Tuning a nanobody against a bacterial DsbA family protein

The starting design is a 125-residue nanobody that lays its third binding loop, CDR3, across a bacterial DsbA family protein, with CDR1 and CDR2 touching down alongside it. Every structure and outcome here is a computer prediction, and none has been measured in the lab.

Target sequence: MSKLRVPVGPHDHIRGPANAAVTLVEYGDYQCPYCAAAHPVVRMLEGRYSSVLRLVYRHFPLVEVHPFAVIAAETAEYAGENGRFWEMHDAIFANNHRLSPQLLFALAGTLGLSQLGLRDSIEHSRHADKIQSDFMGGVRSGVNGTPTFFINGQRHDGGFNLPEMSAAVDDALQTVAPAH

Starting nanobody: QVQLVESGGGLVQAGGSLRLSCAASGSTSGLSIMGWYRQAPGKQRELVAAITSVGITDYADSVKGRFTISRGNAKNTVYLQMNSLSVEDTAVYYCAANNFTPAPSAERRDELAYWGQGTQVTVSS

Structure prediction before any mutation:
Amino acid sequence: MSKLRVPVGPHDHIRGPANAAVTLVEYGDYQCPYCAAAHPVVRMLEGRYSSVLRLVYRHFPLVEVHPFAVIAAETAEYAGENGRFWEMHDAIFANNHRLSPQLLFALAGTLGLSQLGLRDSIEHSRHADKIQSDFMGGVRSGVNGTPTFFINGQRHDGGFNLPEMSAAVDDALQTVAPAH
Amino acid sequence: QVQLVESGGGLVQAGGSLRLSCAASGSTSGLSIMGWYRQAPGKQRELVAAITSVGITDYADSVKGRFTISRGNAKNTVYLQMNSLSVEDTAVYYCAANNFTPAPSAERRDELAYWGQGTQVTVSS
């Protein structure tokens, strides 16, 4: 129940060392204010553990409460087609408080991405399979809301403040062989 | 509060079919997903099939092509059509539902997932 059931694989968005000793998997929703609040903490962890931690982000849009969550996930995936997933990911969370379709198109323009291409991606749901696969993989793994973090495959049930997350990463580092 | 009531279980010959149903009642607005889990004696509970509020389905590999999950018109009822049953399908089948919340993981507990009491499916050889 509290273990990651979907291994990290070639379709994942990964930031950090390929051989990181700690893999932090985040299931998140771009319209979730708690995911947005967690984002600077995750960035600080990436900085603090830059040689030993990698981040994996997976979509978990809460469509019943967040009308723009799916279109935001589609926008990040569209950016990913052009090598800009993480830039768009960071930009969406930085603008979480004013998320709208208009904002998403503006962010695409700012990153030099085709806004007509984004419209086409959204209208044809071109990344729906990836987004749906992430969501259902999260369900199988025991994701019960957003954000949910797995640290080396174990669900983190503590808070997402820096002290608690750092302690969890430190514990994971103590229980693994060094990555090479 | 959400209550889930399963029906349709029973004894069936190998190769046969059963249709399970699950009705949700109570505060059912916001249910993001409904589905079926099963637990055979001495084994851990496993996901069988799930369907989201927008109709997206997922199946365990062991049941793909044999089982079909579907939703009733009001979104608060799900069905599991089980065809080509074998003795390995013998288990207690549980309906489950979730309304995922945007909250810190420390404030979320597994009791946010709703479970039925279970219905026995027994497949005889």

Residues are numbered sequentially along each chain, not by an antibody scheme. In CDR3, F100 nestles among the target's F60, L62, F135 and V139, while the backbones of T101 and A103 hydrogen bond to that of target T146. The nanobody's P102 and P104 lie against target Y34, its R108 hydrogen bonds along target N144 to T148, and its D110 pairs with target R155. From the other loops, S32 and S53 hydrogen bond to target E64, and the nanobody's I33, T52, I56 and D58 line the target helix that carries Q132 through R140.

Each step changes the baseline, meaning the best design so far, and is compared with it.

Step 1. What does A106R do in CDR3?

Result: The change is predicted to be neutral, and the baseline keeps alanine. A106 only grazes target D157, G158 and G159. Arginine brushes the target's acidic D157 and E164 but forms no salt bridge with either.

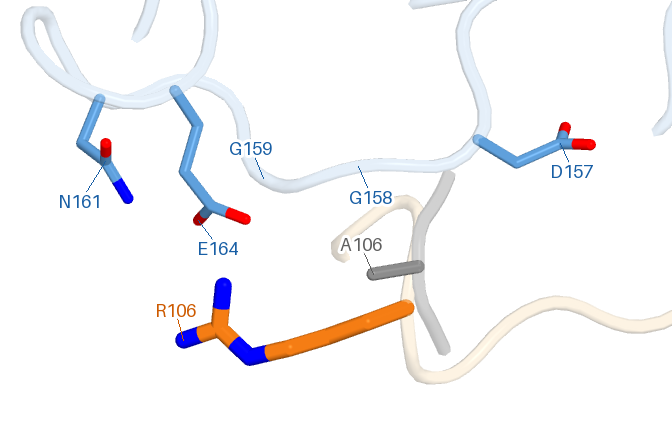
A106R near target D157, G158, G159 and E164, with the old side chain in gray, the new one in orange and target residues in blue. Dashes in these pictures mark polar contacts in a single prediction; some don't hold up in repeat predictions, and the text doesn't count them.

Step 2. What about N99R, earlier in the same loop?

Result: Predicted affinity increases, and N99R joins the baseline. Neither residue makes a lasting contact with the target, and the nanobody's S105 loses a hydrogen bond to the backbone of target G158. The contacts do not explain the gain.

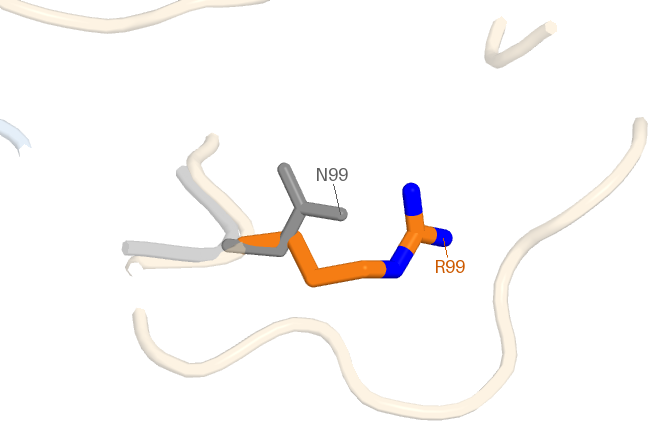
N99R, with no target residue close enough to be drawn.

Step 3. How does A103I fare in CDR3?

Result: The predicted effect is negative, so alanine stays. A103 bonds backbone to backbone with target T146, and the isoleucine variant cannot be placed reliably. A bulky, branched side chain may not fit where two backbones come so close.

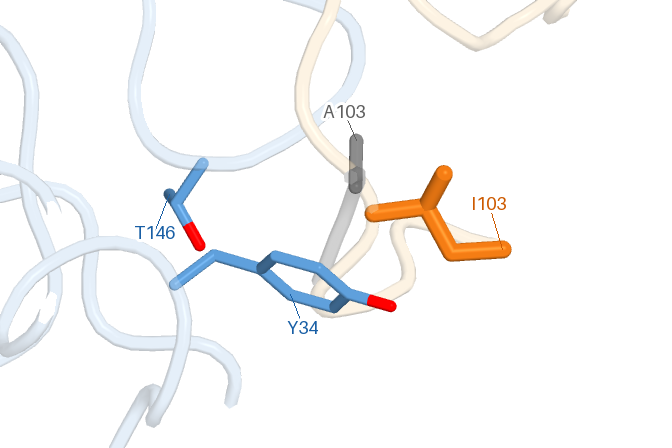
A103I beside target Y34 and T146.

Step 4. What happens with S53D in CDR2?

Result: Predicted affinity decreases sharply, and the change is dropped. S53 hydrogen bonds to target E64. The variant has no dependable pose to inspect, but aspartate would replace a hydrogen bond donor with a negative charge, which probably repels the glutamate.

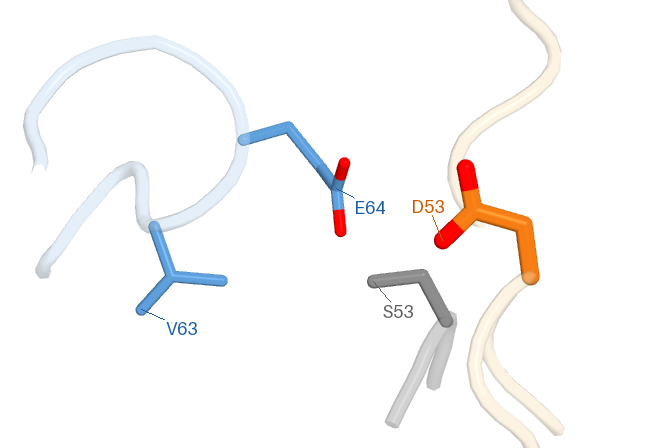
S53D beside target V63 and E64.

Step 5. What if S32N in CDR1 is paired with A106H in CDR3?

Result: By the model, this variant is less likely to bind, and neither change is kept. In the baseline, S32 hydrogen bonds to target E64 and A106 now rests against target D157. The variant's placement is uncertain, and either change could be responsible.

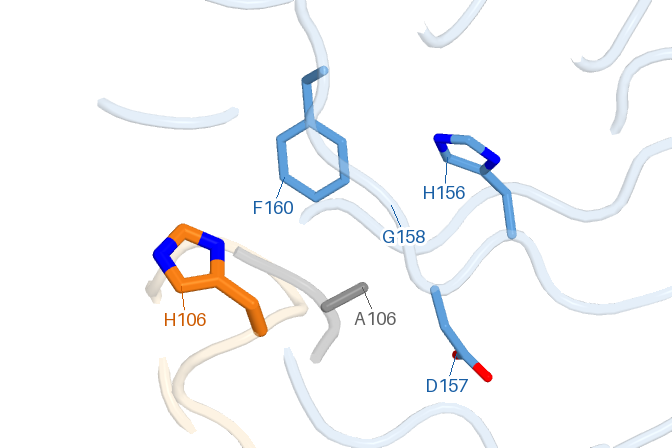
A106H near target H156, D157, G158 and F160.

Step 6. What does A103G do in CDR3?

Result: It is predicted to be beneficial and enters the baseline. Glycine preserves the backbone bond to target T146. Nearby, the nanobody's P102 gains contact with target V65, and its S105 bonds to target T148 and leans on target R155. With glycine ahead of alanine and alanine ahead of isoleucine, this spot seems to prefer as little side chain as possible.

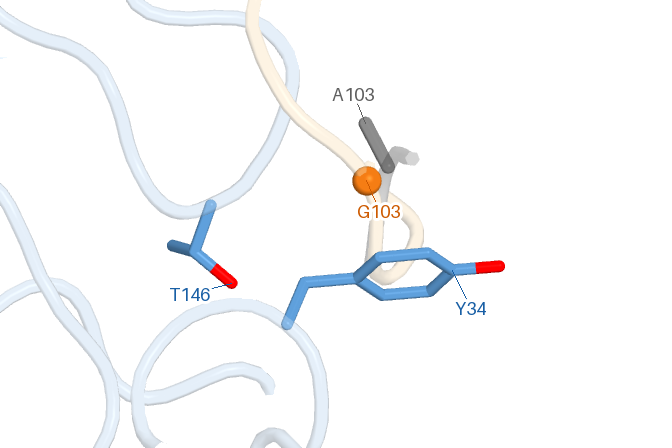
A103G beside target Y34 and T146.

Step 7. How does D58L fare in CDR2?

Result: Predicted affinity decreases, so aspartate stays. Both side chains touch target M136, but only aspartate forms a salt bridge with target R140. That charge pair is probably worth more here than added hydrophobic surface, even though the nanobody's V54 picks up a contact with target V63.

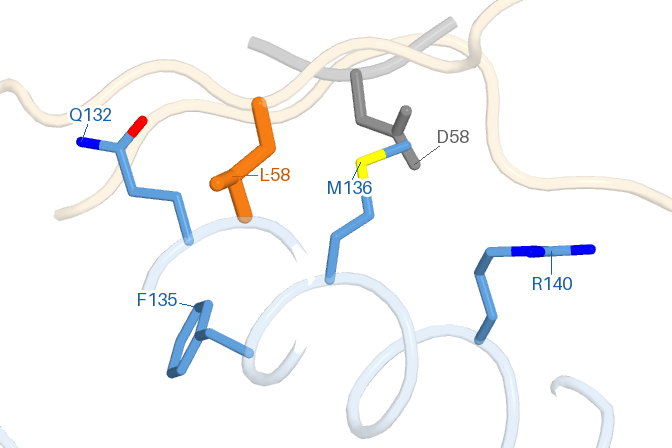
D58L with target Q132, F135, M136 and R140.

Step 8. What about F100V in CDR3?

Result: The change is predicted to be strongly deleterious and is discarded. F100 sits against target F60, F135, V139 and N144, a largely hydrophobic cluster. The model finds no convincing arrangement with valine, which is likely too short to fill the space of the aromatic ring.

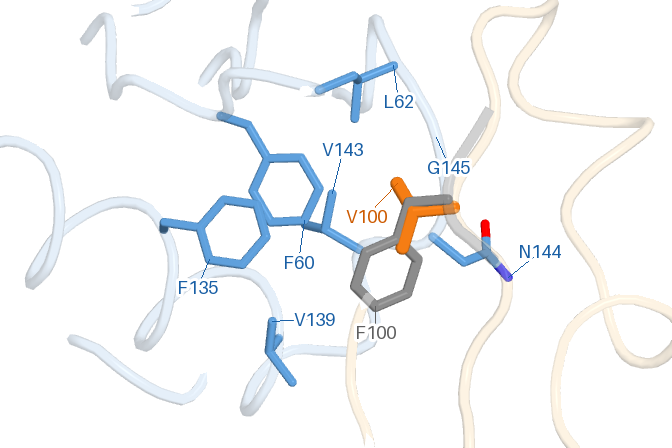
F100V among target F60, L62, F135, V139 and N144.

Step 9. What do G30N and S32K do together in CDR1?

Result: The predicted effect is strongly negative, and the baseline stands. G30 skims target E64 and S32 hydrogen bonds to it, whereas the variant has no trustworthy pose. Lysine might seem a natural partner for glutamate, but there may be too little room for one or both larger residues.

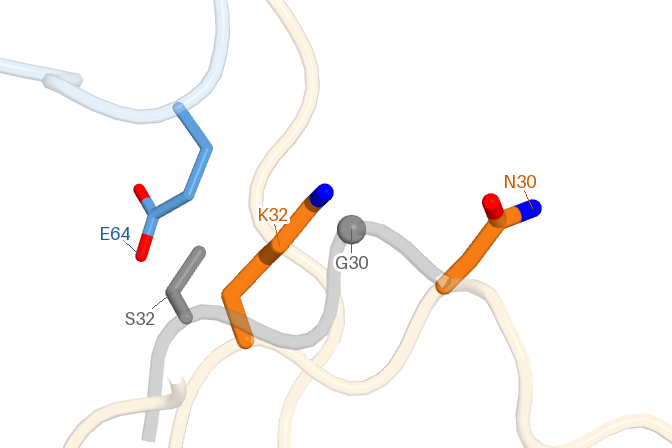
G30N and S32K beside target E64.

Step 10. What happens with A106P in CDR3?

Result: Predicted affinity increases, and proline is carried forward. Alanine makes only glancing contacts, while proline lies against target R155, D157 and F160 and bonds through its backbone to target N144. The nanobody's R109 gains hydrogen bonds to target N144 and G145, and its P102 trades target V65 for C32. Its P104 loses target F160, and its S105 loses the bond to target T148. The benefit may come from this resettling of the loop as a whole.

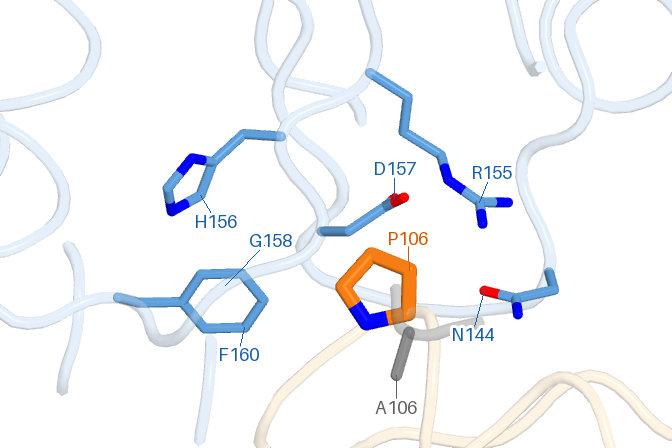
A106P with target N144, R155, D157 and F160.

Step 11. What if I56W in CDR2 is combined with L112W in CDR3?

Result: The model makes this design more likely to bind, and both changes enter the baseline. I56 touches only target Q132, but W56 also reaches target P61 and F135. L112 has no consistent partner, while W112 meets target V139. The pose shifts, bringing the nanobody's T52 onto target M136 in place of its I33, and its P102 and P106 lose their links to target C32 and N144, respectively. The large rings plausibly cover more hydrophobic surface, though neither can be credited alone.

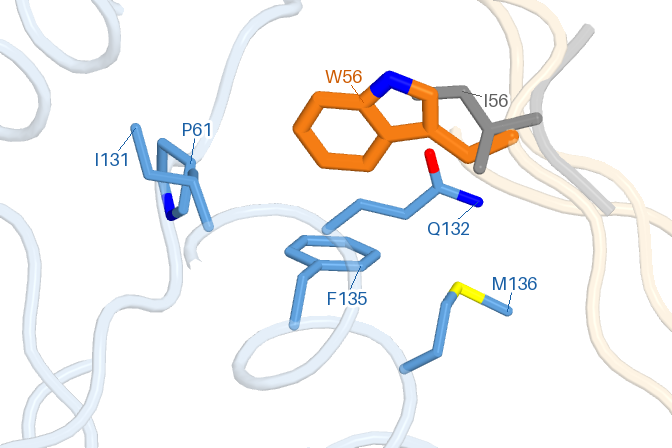
I56W with target P61, Q132, F135 and M136.

Step 12. How does P106G fare in CDR3?

Result: Predicted affinity is about unchanged, and proline stays. In the current baseline, P106 no longer holds a stable contact. Glycine adds a backbone hydrogen bond to target R155, and the nanobody's P102 regains target V65, without a net benefit. Proline's rigidity does not appear essential in this setting.

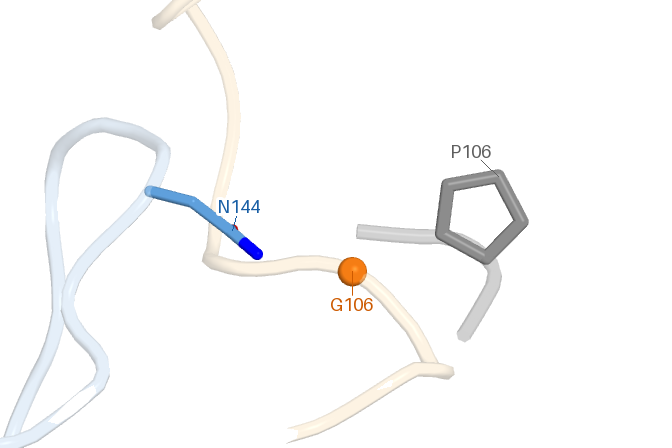
P106G near target N144, with the old binder laid onto the new pose.

Step 13. What about I33L in CDR1 with P104A in CDR3?

Result: The pair is predicted to be highly deleterious, and neither is kept. Leucine touches target V139 just as isoleucine does. P104 lies against target Y34 and, in this baseline, F160, whereas alanine merely grazes target T146. That lost packing is a plausible cause, but I33L may also contribute.

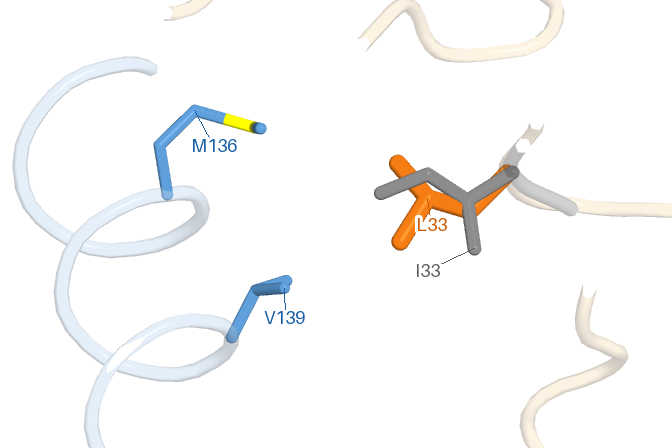
I33L beside target M136 and V139.

Step 14. What does G30S do in CDR1?

Result: The predicted effect is neutral, so glycine stays. Both residues only skim target E64, although the nanobody's S53 now also packs against that glutamate. This peripheral position seems to tolerate a small side chain.

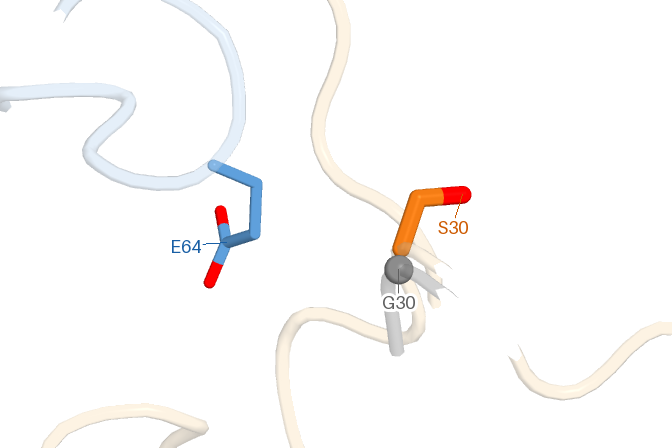
G30S beside target E64.

Step 15. What if I33L in CDR1 comes with T101V in CDR3?

Result: Predicted affinity decreases steeply, and the baseline is retained. L33 still touches target V139, and V101 keeps the backbone bond to target T146 while adding one to target N144. The nanobody's S53 and R108 also gain contacts, so the interface offers no clear explanation. I33L is shared with step 13, which makes it a suspect, but neither step isolates it.

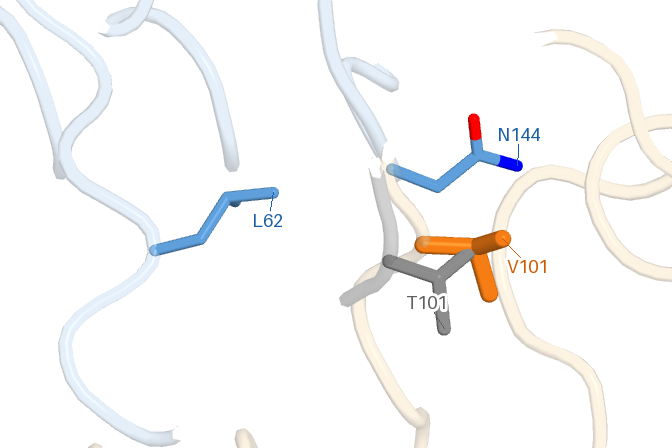
T101V near target L62 and N144.

Step 16. What do N98D and S105G do together in CDR3?

Result: The predicted effect is positive, and both are adopted. The nanobody's position 98 lightly touches target N144 before and after. S105 has no persistent contact, while G105 brushes target D157, G158 and F160. The nanobody's S53, P102 and P106 gain packing against target E64, C32 and G158, respectively. Glycine may let the loop settle closer, but its effect cannot be separated from that of N98D.

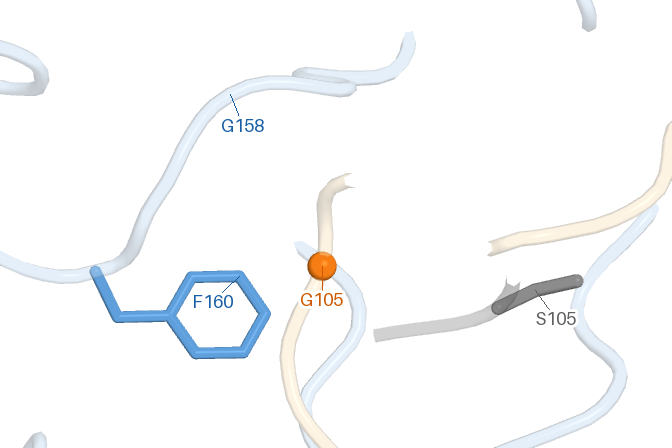
S105G near target G158 and F160, with the old binder laid onto the new pose.

The best design overall is the one from step 16. It carries I56W, N98D, N99R, A103G, S105G, A106P and L112W. By the model, it is far more likely to bind than the start, and its interface is predicted with confidence.

Final nanobody: QVQLVESGGGLVQAGGSLRLSCAASGSTSGLSIMGWYRQAPGKQRELVAAITSVGWTDYADSVKGRFTISRGNAKNTVYLQMNSLSVEDTAVYYCAADRFTPGPGPERRDEWAYWGQGTQVTVSS

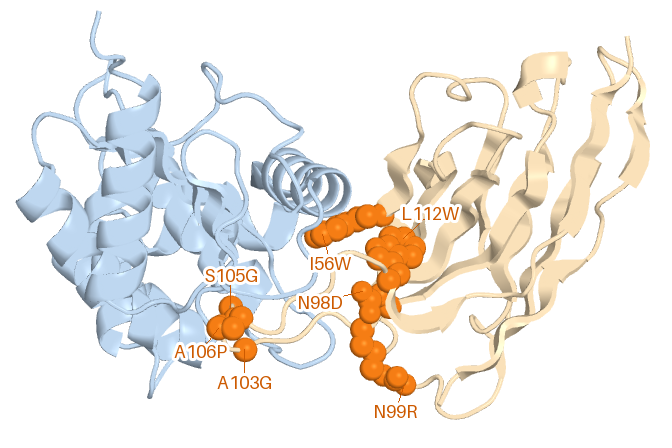
The final complex, with the target in pale blue, the nanobody in pale orange and side chains that differ from the start as orange spheres.

So what does this target want from a binder? The predictions favor a CDR3 that runs backbone to backbone with target N144 and T146, with glycine at binder position 103 and an aromatic F100 against the target's hydrophobic cluster. The binder's P102 and P104 cover target Y34, its R108 bonds along target T146 to T148, and its D110 pairs with target R155. Binder position 106 is more forgiving, with proline and glycine faring alike.

Outside CDR3, the predictions favor small hydrogen bond donors, S32 and S53, facing target E64, and an acidic D58 facing target R140. Along the target's helix, the best design keeps I33 and adds tryptophans at 56 and 112, which help as a pair.

They argue against an acid beside target E64, bulk at binder position 103, a smaller side chain at 100 and loss of the charge at 58. Larger residues at 32, along with G30N, I33L, T101V, P104A and A106H, also call for caution, although the evidence against them comes only from paired changes.